# Side-chain replacements in a minibinder against a bacterial YdeI/OmpD-associated protein

Target, the bacterial protein "Bacteriocin-protection, YdeI or OmpD-Associated" (possibly one domain of it): MAAAKQSTLKRAKNPMPPFVREALDGEGLMPAYEARPPYQRNDYLGWISRAKLEATRHKRLRQMLDELRGGTAYMNMAWSPGKRPQG

Starting binder, 65 residues: MSPEKRAALERLEAAENRTLMRLGRRWLDRVQREGLSDEEADELAIPIDRVAARFQRVLDRVYAA

Folding the sequences together gives this model.
Amino acid sequence: MAAAKQSTLKRAKNPMPPFVREALDGEGLMPAYEARPPYQRNDYLGWISRAKLEATRHKRLRQMLDELRGGTAYMNMAWSPGKRPQG
Amino acid sequence: MSPEKRAALERLEAAENRTLMRLGRRWLDRVQREGLSDEEADELAIPIDRVAARFQRVLDRVYAA
Repeated sequence: MAAAKQSTLKRAKNPMPPFVREALDGEGLMPAYEARPPYQRNDYLGWISRAKLEATRHKRLRQMLDELRGGTAYMNMAWSPGKRPQG
Repeated sequence: MSPEKRAALERLEAAENRTLMRLGRRWLDRVQREGLSDEEADELAIPIDRVAARFQRVLDRVYAA
């Protein structure tokens, strides 16, 4: 039986840094994050973690949080969750 | 870290971000236009990850200098 919920991505998975988890929980945005497609979730984590400067990591984290709250953007691009709301 | 090195890193990280966002916009437009699955969208992002890796090597060299 194939693994159903894990490893649907071809690219390596990025772990969530603790400061990202704390921010998501602190602003009540974890459900919005979890509703994003797996590639978006992985991309956000990689993008934030790749920054060499702490100021850049925080700027990228802030952008993700704002986009999750607004619900219609992904990496500064217009995006919508389509017709299938997730719970 | 010197102010000059910090400024160089800031400029490189901004340039990386602008490049990745430009590539990502084309990629996302295709994903939505063609109705690609999440797995297909992820696979099409592999070349963009390679661009990010090239930026990362430059950033690593500047950071270490």

The binder laid two helices across the site. The first ran from the target's Lys52–Leu53 loop, past Trp47, to Met77 and Trp79. The second faced target Lys10, Arg11, Tyr39, Arg50 and Lys52. All structures and changes in binding described here were computed, not measured.

## 1. R6K, E13A, A52P

Binder Arg6 grazed target Leu53, and binder Ala52 lay against target Arg50. Binder Glu13 hydrogen-bonded to target Thr56, Arg60 and the Lys52–Leu53 backbone. The mutant showed a large predicted loss and could not be placed reliably. Lost hydrogen bonds or a proline-distorted helix could have been responsible.

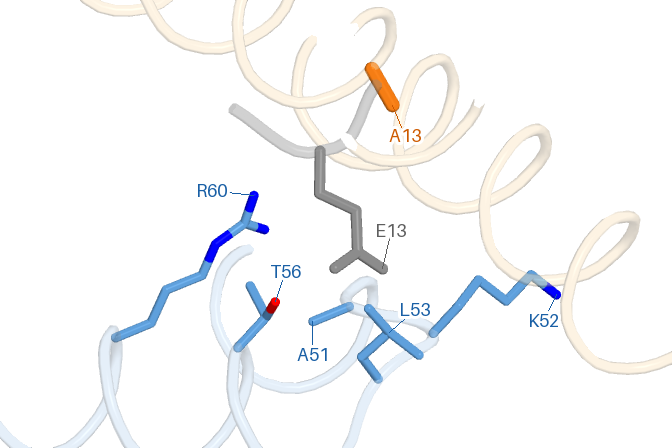
E13A overlaid on the earlier pose, with the old side chain gray, the new one orange, and target Lys52, Leu53, Thr56 and Arg60 blue. Throughout, dashed lines are the polar contacts of just the one model drawn; the text goes by what most predictions agree on, which may be fewer bonds.

## 2. L59F

Binder Leu59 rested against target Lys52. Phenylalanine underperformed in silico. It kept that contact, but binder Glu13 lost its backbone hydrogen bond to target Arg60, so the bulkier ring may have disturbed the fit.

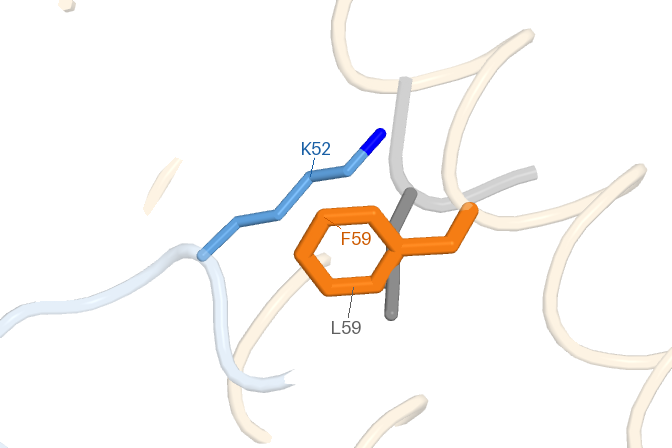
L59F beside target Lys52.

## 3. L9R

Binder Leu9 made a hydrophobic contact with target Leu53. Arginine was predicted to destabilize the complex severely, and no dependable binding mode emerged. A charged group probably suited neither that leucine nor the target's positive Lys52 next to it.

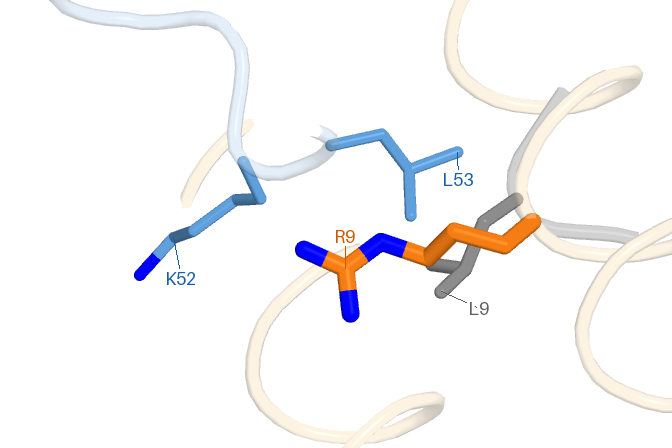
L9R with target Lys52 and Leu53.

## 4. M21L

Binder Met21 touched target Trp47 and Met75. Leucine left predicted binding about level and was not kept. It met target Asn76 and Met77 instead, perhaps an even exchange of packing.

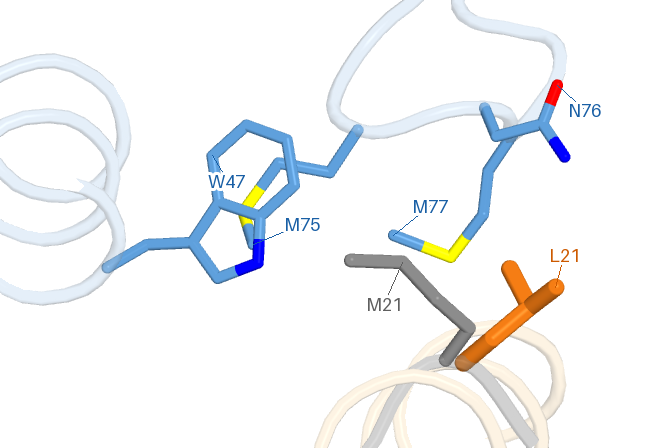
M21L among target Trp47, Met75, Asn76 and Met77.

## 5. L28H

Binder Leu28 sat against target Met77 and Trp79. Histidine brought a predicted gain and entered the baseline. Of those partners it retained only Met77, so the contacts did not explain the gain, although a compact ring able to hydrogen-bond may have suited this spot.

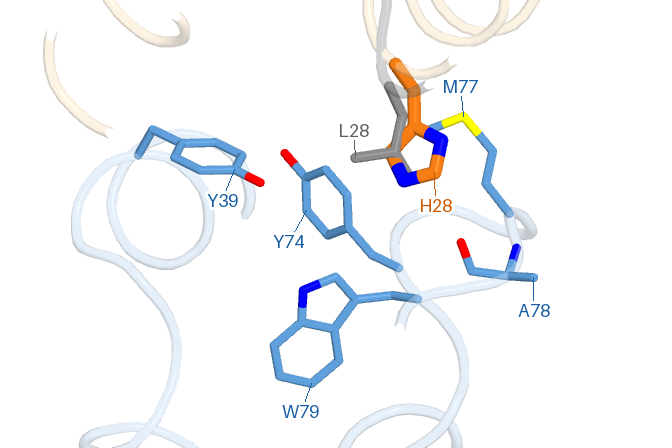
L28H with target Tyr39, Met77 and Trp79.

## 6. N17W, H28Y, L36E

Binder Asn17 hydrogen-bonded to target Trp47, binder His28 touched target Met77, and Leu36 in the binder's loop had no steady partner. Together the replacements underperformed in silico. The new tryptophan met target Trp47, Met75 and Asn76, and the tyrosine met target Tyr74 and Met77. Added packing may not have repaid the lost hydrogen bond.

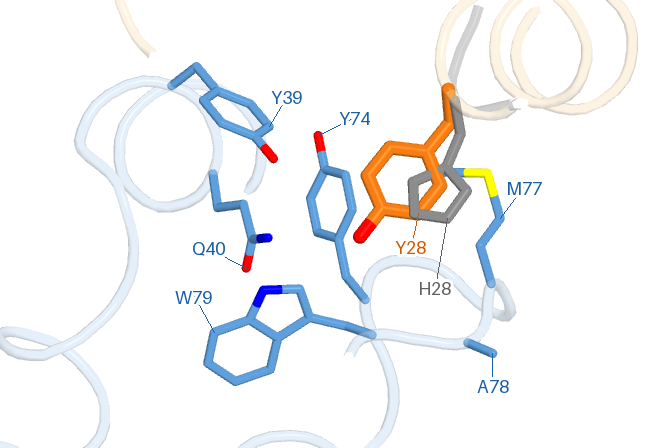
H28Y near target Tyr74 and Met77.

## 7. M1W, H28W, D60W

Binder Met1 and His28 touched target Leu53 and Met77, respectively, while binder Asp60 formed a salt bridge with target Lys52. The result was a predicted loss. Binder Trp1 kept its partner, and Trp28 added target Tyr39, Tyr74, Ala78 and Trp79, but binder Trp60 made no lasting contact. Losing the salt bridge possibly outweighed the additions.

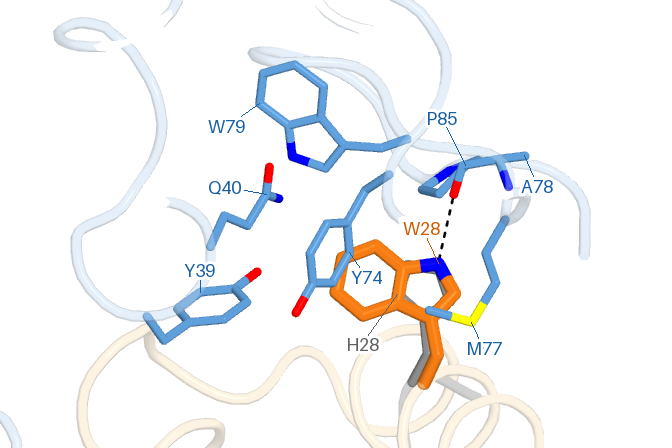
H28W among target Tyr39, Tyr74, Met77, Ala78 and Trp79.

## 8. E16A, W27H, E39Q

Binder Glu16 formed salt bridges with target Arg50 and Arg60. Binder Trp27 and Glu39 touched target Tyr39 and Thr8, respectively. This mutant outperformed the baseline in silico and replaced it. Binder His27 stayed against target Tyr39, while binder Ala16 and Gln39 had no steady partners. Binder His28 now reached target Trp79, which may have helped, but the contacts offered no clear explanation.

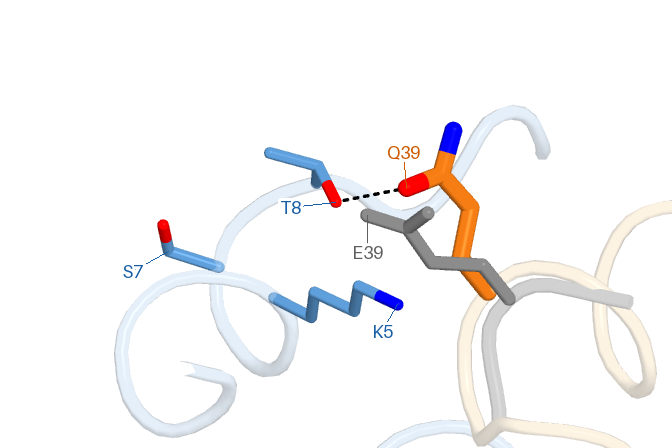
E39Q near target Lys5, Ser7 and Thr8.

## 9. A45G

Ala45, in the binder's second helix, leaned on target Arg11. Glycine was predicted to destabilize the complex. It hardly reached the arginine, and removing the methyl group probably cost both packing and helix stability.

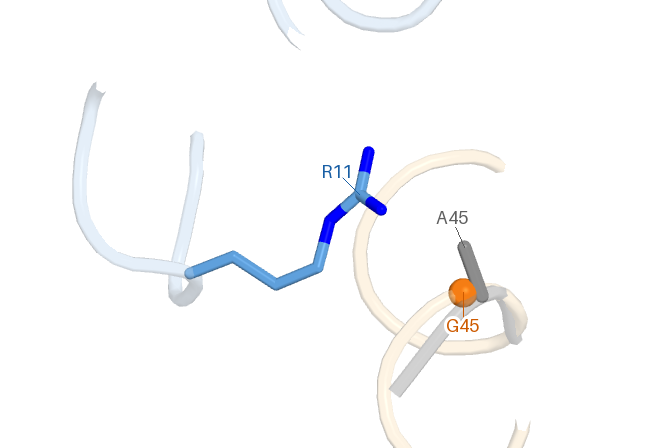
A45G beside target Arg11.

## 10. E10D, R25E, D60N

Binder Glu10 and Arg25 touched target Leu53 and Met77, respectively, and binder Asp60 paired with target Lys52. Predicted binding was essentially unchanged, and the baseline stood. In a shifted pose, the aspartate only brushed target Leu53, the glutamate stayed on Met77, and the asparagine hydrogen-bonded to Lys52, perhaps substituting for the salt bridge.

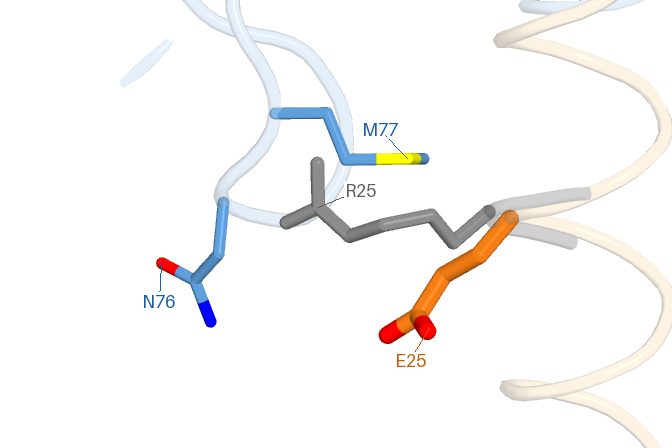
R25E with target Asn76 and Met77.

## 11. E13A, G24M, H28V

Binder Glu13 held the target's Lys52–Leu53 backbone and Thr56. Binder Gly24 skimmed target Met77, and binder His28 engaged target Met77, Trp79 and the Ala78 backbone. A large predicted loss followed. The methionine found target Met75 and the valine Tyr74 and Met77, but the alanine had no stable contact. Hydrogen bonds lost at binder positions 13 and 28 were plausible causes.

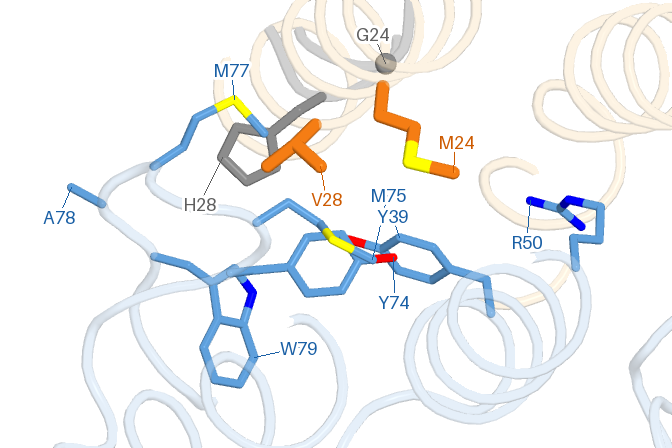
H28V and G24M near target Tyr74, Met75, Met77 and Trp79.

## 12. Q32Y

Binder Gln32 made only glancing contact with target Trp79. Tyrosine performed comparably in silico and was not adopted. It hydrogen-bonded to target Trp79 and reached Lys83, Arg84 and Pro85. Contacts so near the chain's possibly mobile end may have been worth little.

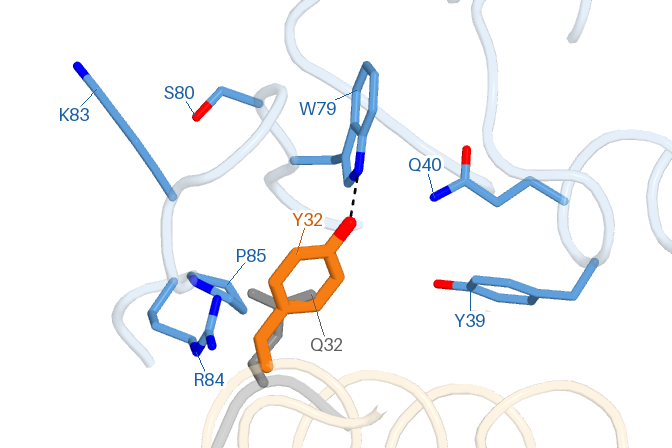
Q32Y with target Trp79, Lys83, Arg84 and Pro85.

## 13. Q39E

Binder Gln39 had no steady partner. Restoring glutamate gave neither a predicted gain nor a loss, so glutamine stayed. The glutamate scarcely touched target Thr8. This reversal suggested that mutant 8 owed its gain to E16A, W27H or both.

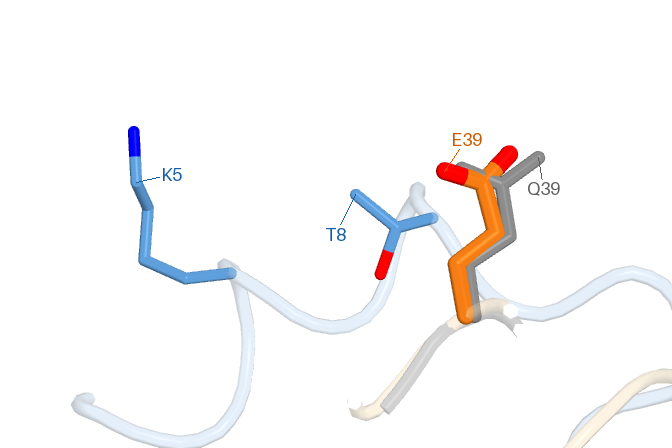
Q39E near target Lys5 and Thr8.

## 14. E13K, Q39A, I46M

Binder Glu13 hydrogen-bonded to target Lys52, Leu53 and Thr56, binder Gln39 was unengaged, and binder Ile46 lay on target Arg11. The mutant underperformed by a wide margin in silico. The pose moved, leaving the lysine grazing target Lys52, the alanine grazing Leu9 and the methionine on Lys10. Binder Asn17 also lost its bond to target Trp47. Repulsion between the new lysine and this basic patch may have contributed.

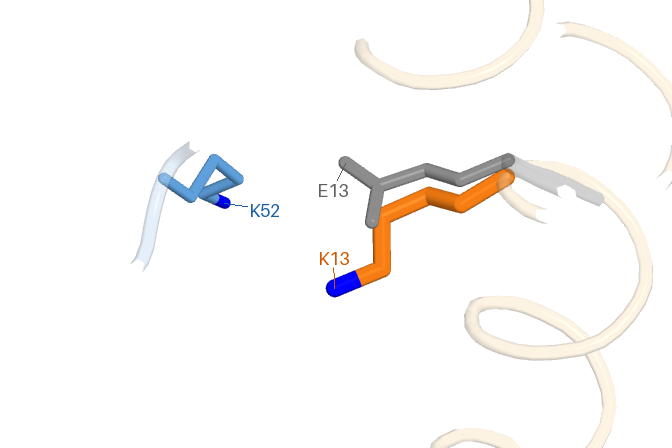
E13K beside target Lys52, with the old binder overlaid on the new pose.

## 15. E13D, E43R, I46L

Binder Glu13 still held the target's Lys52–Leu53 backbone and Thr56, while binder Glu43 and Ile46 touched target Lys10 and Arg11, respectively. These replacements were predicted to stabilize the complex and joined the baseline. The aspartate formed a salt bridge with target Arg60, the leucine met target Leu9 and Arg11, and the arginine brushed Leu9. Binder Asp49 no longer sat close to target Asp43, though binder Asp42 lost its salt bridge to target Arg11. Better charge pairing or packing may have helped, but no single replacement could be credited.

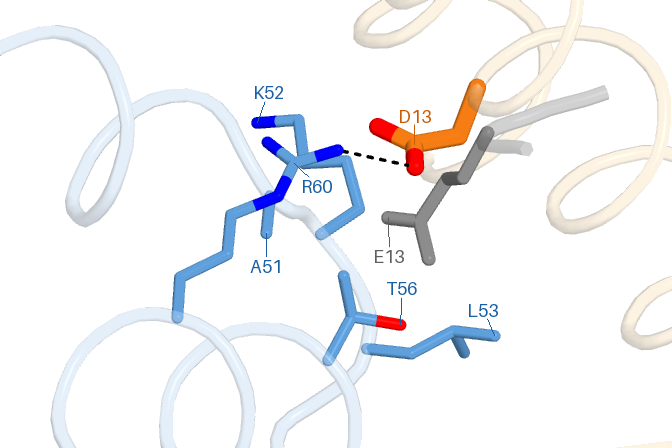
E13D with target Lys52, Leu53, Thr56 and Arg60.

## 16. A7R, N17E, A45G

Binder Ala7 had no regular partner, binder Asn17 hydrogen-bonded to target Trp47, and binder Ala45 touched target Arg11. The predicted loss was large. The new arginine stayed unengaged, the glutamate traded target Trp47 for a salt bridge with Arg60, and the glycine nearly lost Arg11. The new bridge apparently could not compensate.

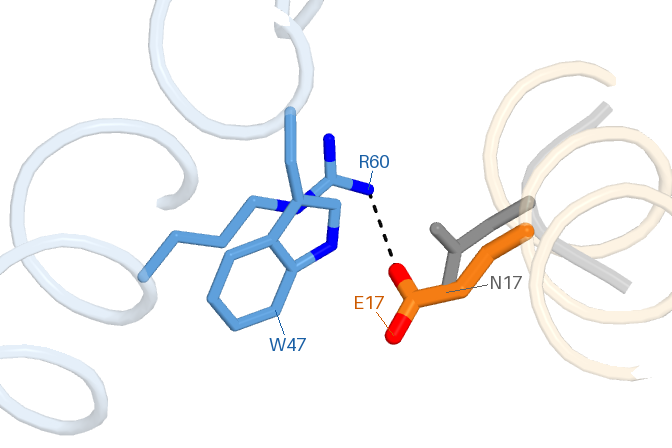
N17E with target Trp47 and Arg60.

## 17. A45G

Binder Ala45, still against target Arg11, was now replaced alone. The mutant underperformed in silico. Glycine hardly touched the arginine, and binder Asp49 lost its packing there too. Because this loss was smaller than that of mutant 16, the other replacements in that mutant, most plausibly N17E, had probably added harm.

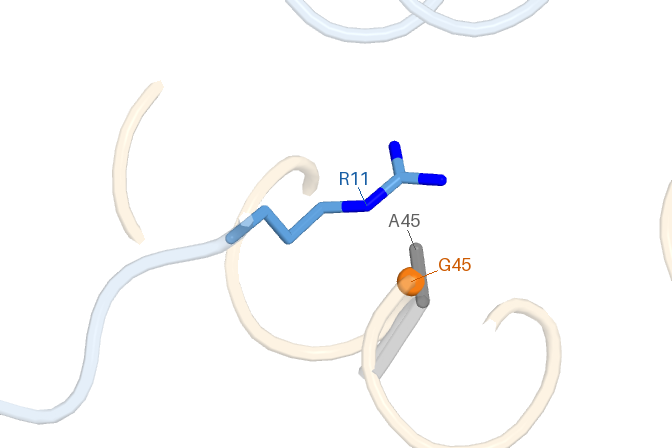
A45G next to target Arg11.

## The final design and what the target wants

Mutant 15 was the best overall: MSPEKRAALERLDAAANRTLMRLGRRHHDRVQREGLSDQEADRLALPIDRVAARFQRVLDRVYAA

It carried E13D, E16A, W27H, L28H, E39Q, E43R and I46L, with a confidently modelled interface and a large predicted gain over the start.

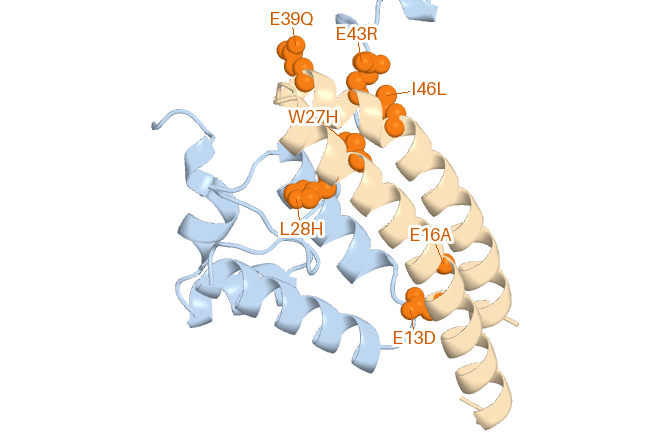
The final complex, with the target pale blue, the binder pale orange and side chains changed from the start as orange spheres.

Along the binder's first helix, the predictions favored an acidic residue at 13, facing the target's Lys52–Arg60 region, and leucine over arginine at 9. They also favored binder Asn17 at target Trp47 and binder His28, which finally hydrogen-bonded to target Tyr39 and Ala78 amid Tyr74, Met77 and Trp79. The evidence for positions 13 and 17 came only from combined replacements.

Along the second helix, the favored design surrounded target Arg11 with binder Ala45, Leu46 and Asp49, and met target Lys52 with binder Leu59 and a polar residue at 60.

The predictions argued against glycine at binder position 45, phenylalanine at 59, positive charge at 9 or 13, and alanine at 13. Large added aromatics often made more contacts, yet no mutant carrying one gave a predicted gain.